The binder covers a patch near the N-terminus of a heavy metal-responsive transcriptional regulator from unclassified Gammaproteobacteria. Here helices lie beside short strands joined by a loop, presenting several arginines, a glutamate and a tyrosine.

Target sequence: MTMLTRGRVAAQIGCNVETIRYYEKVGIIPSPRRTPAGYRVYDEEHVERLQFILRAKELGFSAERIRELLNLSDEATRTRADVKSLTEQHIQEVSNKIRDLKKLKKRLDEISSHCDGSGKSAKTCPILISLFRGE

The starting design is a helical minibinder of 91 residues: HLSEEEKKRLRQLIMQLEDVVYSFADKSKDKKKFSKIEKIIEELMKKARKGEMSDEEFIKRGAALLKEAIDKGLVESPEALKQFREFEKSL

Here is the predicted structure of the unmutated complex.
Amino acid sequence: MTMLTRGRVAAQIGCNVETIRYYEKVGIIPSPRRTPAGYRVYDEEHVERLQFILRAKELGFSAERIRELLNLSDEATRTRADVKSLTEQHIQEVSNKIRDLKKLKKRLDEISSHCDGSGKSAKTCPILISLFRGE
Amino acid sequence: HLSEEEKKRLRQLIMQLEDVVYSFADKSKDKKKFSKIEKIIEELMKKARKGEMSDEEFIKRGAALLKEAIDKGLVESPEALKQFREFEKSL
Repeated sequence: MTMLTRGRVAAQIGCNVETIRYYEKVGIIPSPRRTPAGYRVYDEEHVERLQFILRAKELGFSAERIRELLNLSDEATRTRADVKSLTEQHIQEVSNKIRDLKKLKKRLDEISSHCDGSGKSAKTCPILISLFRGE
Repeated sequence: HLSEEEKKRLRQLIMQLEDVVYSFADKSKDKKKFSKIEKIIEELMKKARKGEMSDEEFIKRGAALLKEAIDKGLVESPEALKQFREFEKSL
């Protein structure tokens, strides 16, 4: 069964049809072929590319990074070093996000530590005052 | 029994129908309500591909469902509506 509908592909790989339409629209997967009668069909190559995209998305790659990874995979002259370089750029981006989230957590811990958690009016809670006043 | 010319015409109509469905899904103001219509069209398409419904009947019912989406106000994009009207004129 190498000629699947979009709905069958979505069910098989565990995503929704809107996701497949999005990747078609932005050109990350090739346009599906058509039967002699004109119906859109997806083959094993489409399924493999969609599975790749979903796995890369789970690793936090943006759509543009995923396009770059697929372009590297499609070119016979590209090396393992090219792929590693792109992946290391992504690791750096993830590291930056971790740093930003740690800063955010630290701010929340500090704000929270100034509130005693008592039954006093919420209006006077330093947590809410900080949010209203921008700290 | 279909001539080669009629087969070509039906192929173009099926391609146009699917393109309009794609455009309506992209441009719909209420994706949840349009998704219900899209699911019905997909079930009809499965029947047509299995030979349980003719391609002509699929096109006719699909066109009616897309018009229903317009009548319900689900799609207001001028580009999508123009695409539907071009498809409709080809019927």

Every structure and outcome described here is computed, and none is an experimental measurement. Each round is compared with the parent sequence, the best design so far, which at the outset has no reliable placement on the target.

## Round 1: A48L

According to the model, A48L in binder helix 2 likely diminishes binding. Neither version docks convincingly, so contacts cannot explain the loss.

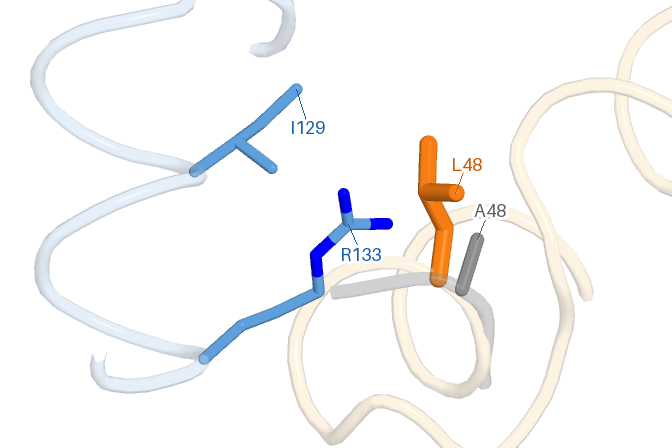
A48L, with the old side chain gray, the new one orange, and target Ile129 and Arg133 blue. Only one of the repeated predictions is pictured each time, with dashes for its possible hydrogen bonds; some don't hold up in repeat predictions, and the text doesn't count them.

## Round 2: E42D

Relative to the parent sequence, E42D is predicted to give a roughly equivalent binder. Shortening this helix 2 acid leaves the placement uncertain, and Glu42 stays.

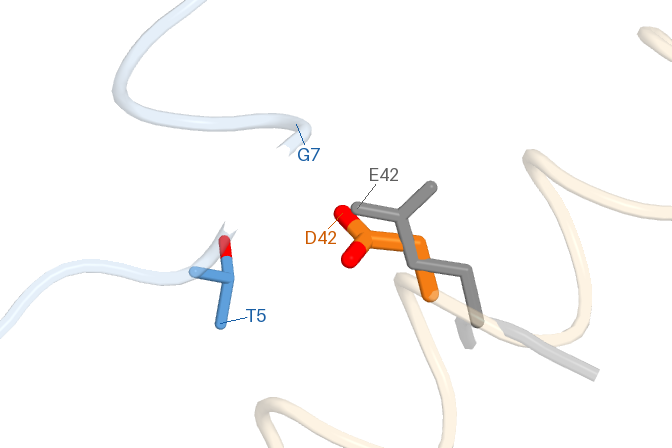
E42D with target Thr5 and Gly7.

## Round 3: M45Q

M45Q: a worse binder, by prediction. A polar amide replaces a hydrophobic side chain on helix 2, but there is no trustworthy complex to interpret.

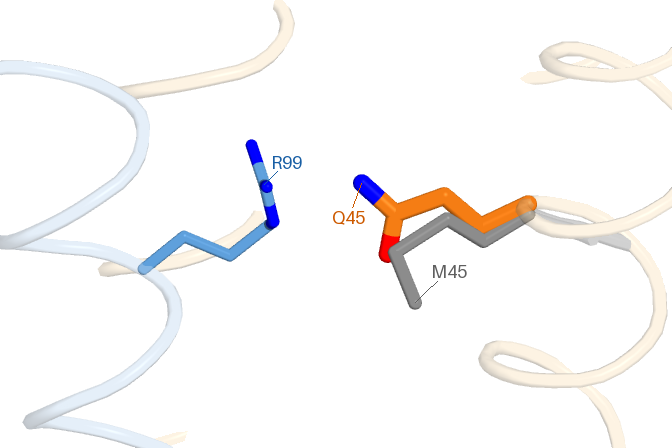
M45Q with target Arg99.

## Round 4: D26Y

With D26Y, computed affinity is compromised. Helix 1 trades an acid for an aromatic ring, and the binding mode remains unresolved.

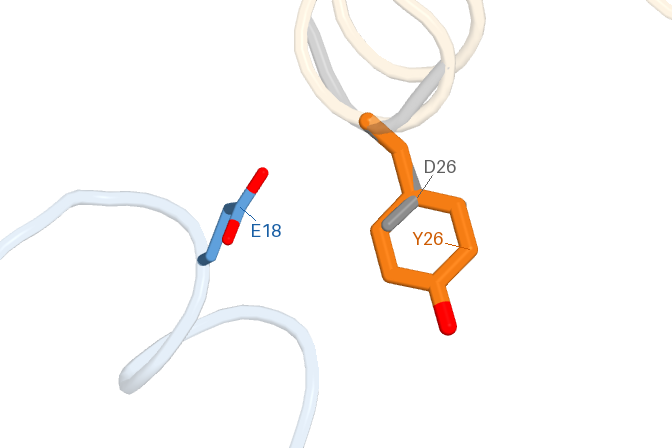
D26Y with target Glu18.

## Round 5: D55M

With D55M in place, the design is expected to bind worse. Helix 3 loses a charge, though I cannot assign partners to either side chain.

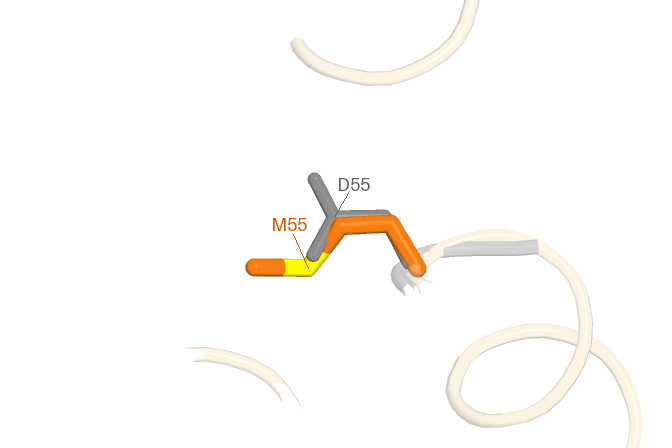
D55M, with no target residue near enough to draw.

## Round 6: D55E

For D55E, the prediction is reduced binding. Again neither structure is dependable, but since glutamate keeps the charge, aspartate's short length may matter.

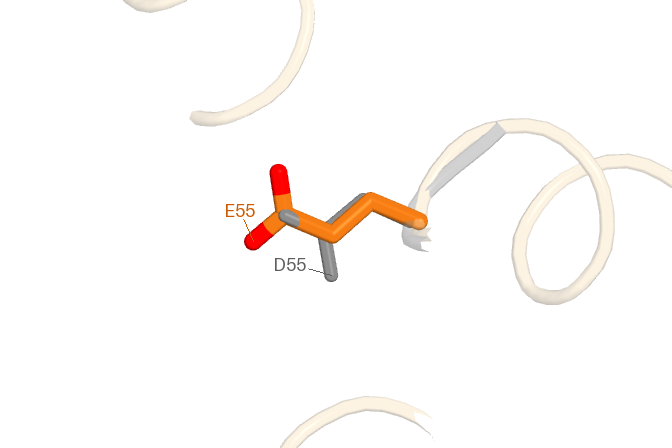
D55E, with no target residue close enough to show.

## Round 7: E18I

The model says that E18I, on helix 1, likely weakens binding. The binder has no settled position with either residue, so the cause is unclear. The starting design remains the parent sequence.

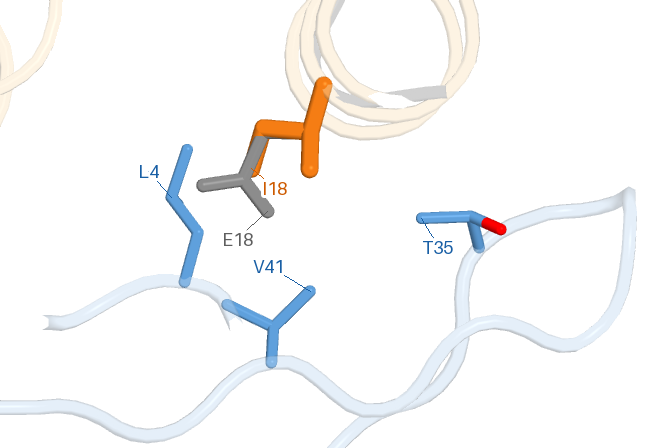
E18I with target Leu4, Thr35 and Val41.

## Round 8: R49I

Compared with the parent sequence, R49I makes a better predicted binder. A credible complex now appears, with Ile49 on binder helix 2 resting against target Tyr39. Isoleucine offers the ring a compact hydrophobic partner, and removing a positive charge may also ease the approach to an arginine-rich surface. R49I is carried forward.

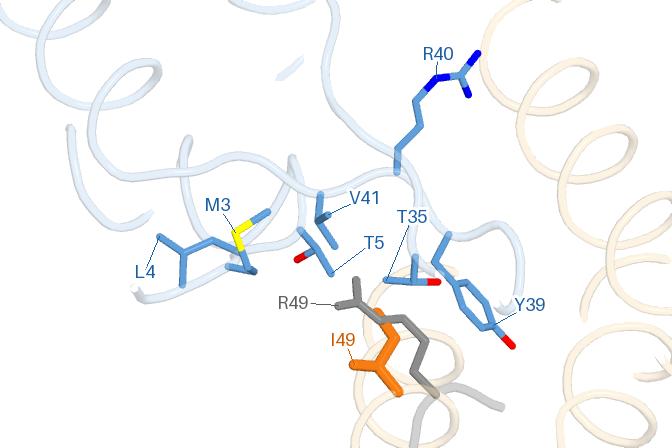
R49I with target residues including Thr5, Thr35, Tyr39 and Val41.

## Round 9: Y22D

Y22D: a far better binder in the model. Tyr22 on binder helix 1 lies against target Arg6 and Arg21 and hydrogen-bonds to the Arg21 backbone. Aspartate instead forms salt bridges with target Arg6, Arg21 and Arg40, while touching Arg6 and Val17. I infer that this positive cluster prefers a carboxylate to a bulky neutral ring.

The binder also shifts. Its Glu18 gains a salt bridge to target Arg40 and its Glu38 a hydrogen bond to target Thr5, although its Asp26 approaches the like-charged target Glu18. Binder Ile14 and Met15 leave target Gly38, and binder Asp19 loses its bridge to target Arg34. Y22D joins the parent sequence.

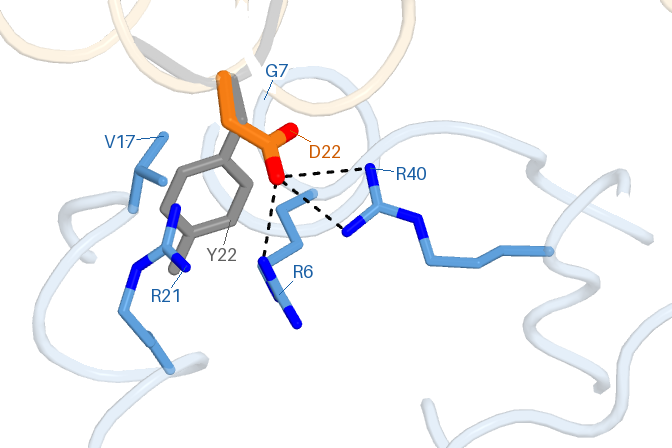
Y22D with target Arg6, Gly7, Val17, Arg21 and Arg40.

## Round 10: E38H

Predicted affinity falls with E38H. Glu38 on binder helix 2 hydrogen-bonds to target Thr5 and the Gly7 backbone, and sits against both residues and Arg8. Histidine finds no lasting partner. As the binder moves, its Asp19 replaces its Glu18 in bridging to target Arg40, among other rearrangements. The lost hydrogen bonds plausibly contribute to the drop, and Glu38 stays.

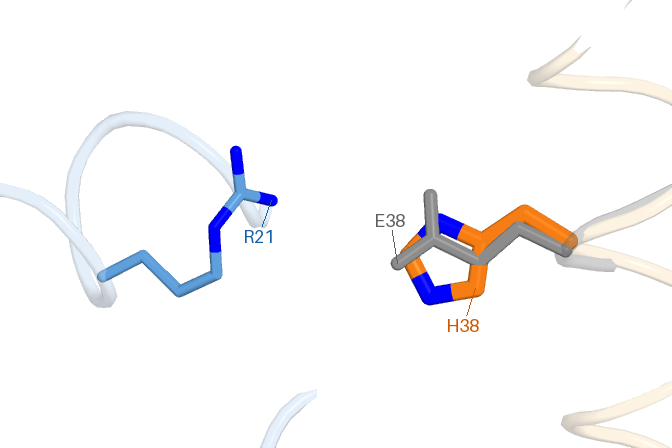
E38H with target Arg21.

## Round 11: E42D

With E42D in the current parent sequence, the design is expected to bind better. Binder Glu42 contacts target Leu4 and Arg8, with a hydrogen bond to the Leu4 backbone and a salt bridge to Arg8. The shorter aspartate hydrogen-bonds to target Thr5 and the Gly7 backbone instead, at the start of a helix, where a carboxylate often fits well.

The pose adjusts: binder Ile14 regains target Gly38, binder Asp19 bridges to target Arg40, and binder Asp26 moves away from target Glu18. Binder Asp22 trades packing against target Arg6 and Val17 for Arg21. This mutation is neutral in round 2, so its benefit probably needs a binder that is already seated. E42D is kept.

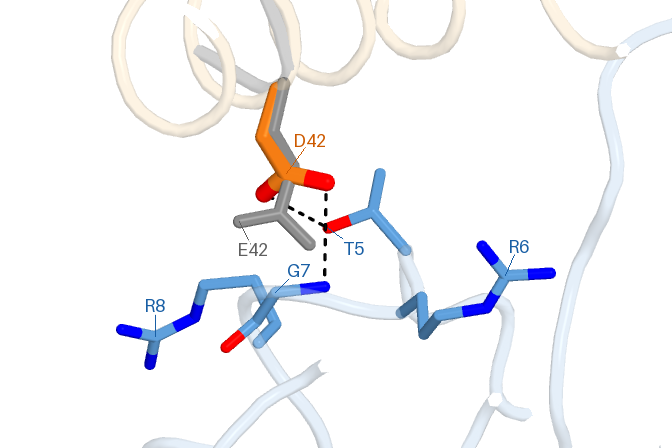
E42D with target Thr5, Arg6, Gly7 and Arg8.

## Round 12: E18I

By the model's account, E18I likely diminishes binding greatly. Binder Glu18 forms salt bridges with target Arg34 and Arg40 and hydrogen-bonds to the Arg40 backbone. Isoleucine's side chain can do none of this, and in a different pose it lies against target Val17, Glu18 and Arg21. The acid appears to hold helix 1 in register, and it stays.

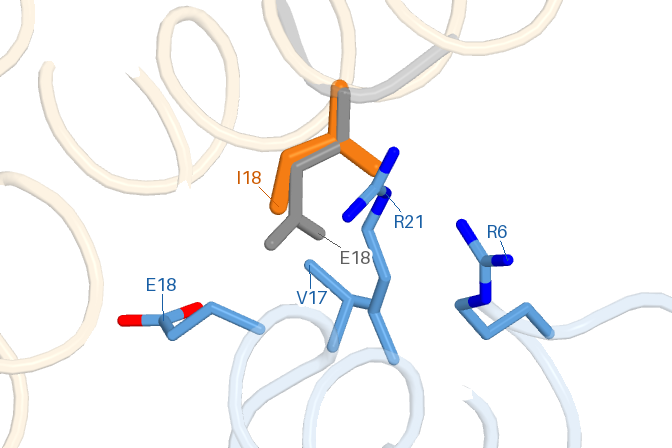
E18I with target Arg6, Val17, Glu18 and Arg21.

## Round 13: I14F

Against the parent sequence, I14F yields a far poorer predicted binder. Ile14 on binder helix 1 fits against target Gly38 and Tyr39, whereas with phenylalanine the binder can no longer be placed reliably. Glycine lets a partner approach the backbone closely, and I suspect the ring is too large for that space.

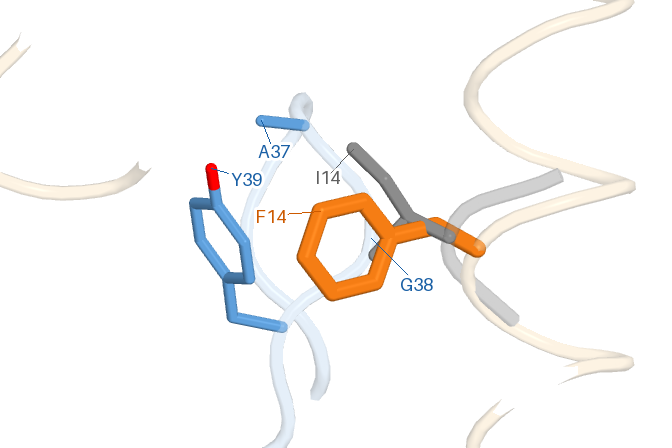
I14F with target Ala37, Gly38 and Tyr39.

## Round 14: E18D

E18D: essentially no change in predicted binding. Aspartate keeps the salt bridges to target Arg34 and Arg40 and has a backbone hydrogen bond with Arg40, although binder Asp19 loses its bridge to that arginine. Charge seems to matter more than length here. The parent sequence retains Glu18.

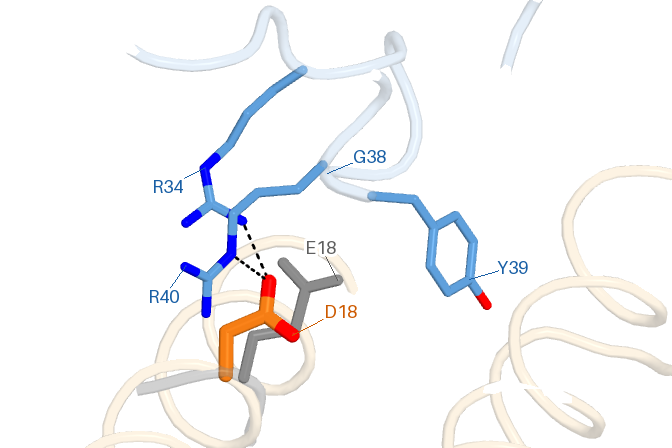
E18D with target Arg34, Gly38, Tyr39 and Arg40.

## Round 15: D19E

Modelled affinity is about unaltered by D19E. Asp19 on binder helix 1 bridges to target Arg40, which glutamate only grazes. That bridge looks dispensable, perhaps because binder Glu18 and Asp22 already engage the same arginine. The mutation is not kept.

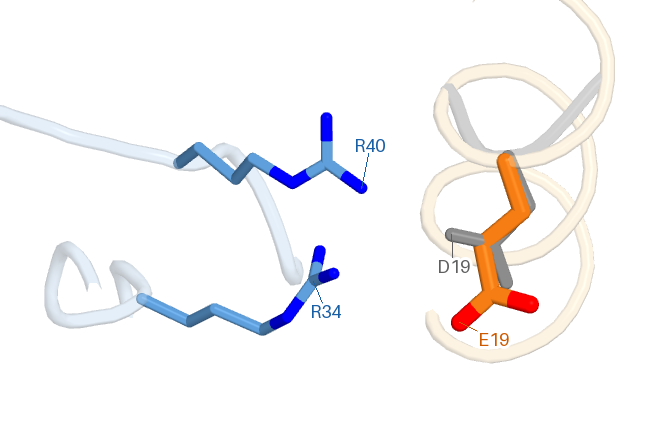
D19E with target Arg34 and Arg40.

## Round 16: A25I

With A25I in place, expected binding is much the same. Ala25 on binder helix 1 scarcely reaches target Glu18 and Arg21, while isoleucine settles against both. Binder Asp26 gains salt bridges to target Arg21 and Lys25, but binder Glu38 loses its own to Arg21. These changes may offset each other, and Ala25 stays.

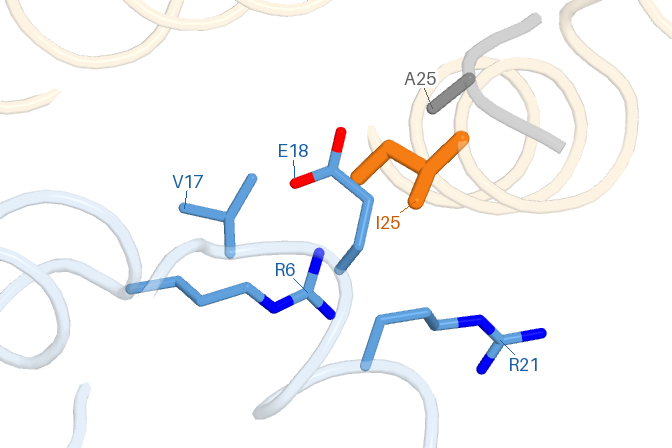
A25I with target Arg6, Val17, Glu18 and Arg21.

## Round 17: I14V

For I14V, the prediction is no appreciable effect on binding. Valine preserves isoleucine's contacts with target Gly38 and Tyr39, suggesting that a smaller branched side chain suffices. The parent sequence keeps Ile14.

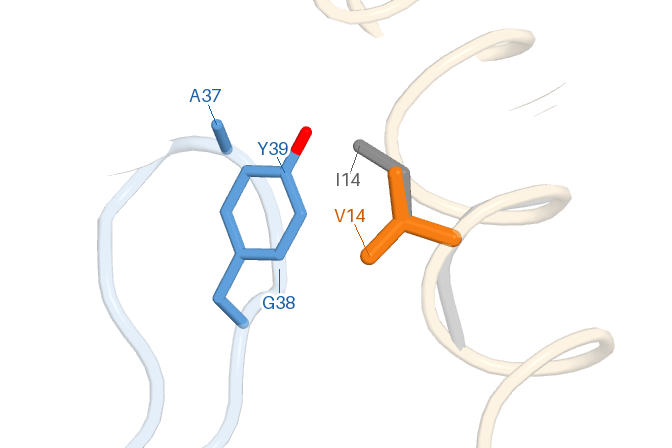
I14V with target Ala37, Gly38 and Tyr39.

## What this target wants

The best design overall carries R49I, Y22D and E42D. It is predicted to bind far better than the start, with a confidently modelled interface.

Final sequence: HLSEEEKKRLRQLIMQLEDVVDSFADKSKDKKKFSKIEKIIDELMKKAIKGEMSDEEFIKRGAALLKEAIDKGLVESPEALKQFREFEKSL

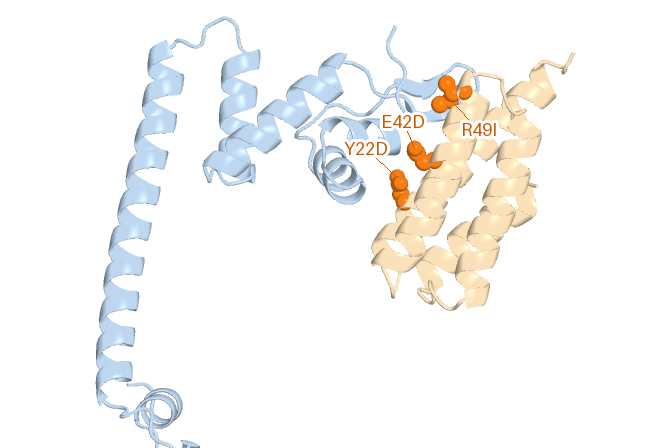
The final complex, with the target pale blue, the binder pale orange, and the side chains from Y22D, E42D and R49I as orange spheres.

The predictions favor acids on binder helix 1 facing the target's arginines: aspartate at 22 for Arg6, Arg21 and Arg40, and either glutamate or aspartate at 18 for Arg34 and Arg40. Binder position 14 suits isoleucine or valine against target Gly38 and Tyr39. Nearby, binder Arg11 hydrogen-bonds to the target Pro36 backbone and binder Met15 touches target Arg34, though neither is varied.

On binder helix 2, the preferred residues are glutamate at 38, aspartate at 42 for target Thr5 and Gly7, and isoleucine at 49 for target Tyr39. Binder Met45, Ala48, Asp55 and Phe58 also surround that tyrosine, with Asp55 hydrogen-bonding to it. In hindsight, this may explain why a polar residue at 45, a larger one at 48 and longer ones at 55 fare poorly, although those variants never dock reliably.

The predictions argue against aromatic rings at binder positions 14 and 22, isoleucine in place of the acid at 18, histidine at 38 and arginine at 49. A longer acid at 19 or extra hydrophobic bulk at 25 brings no computed gain.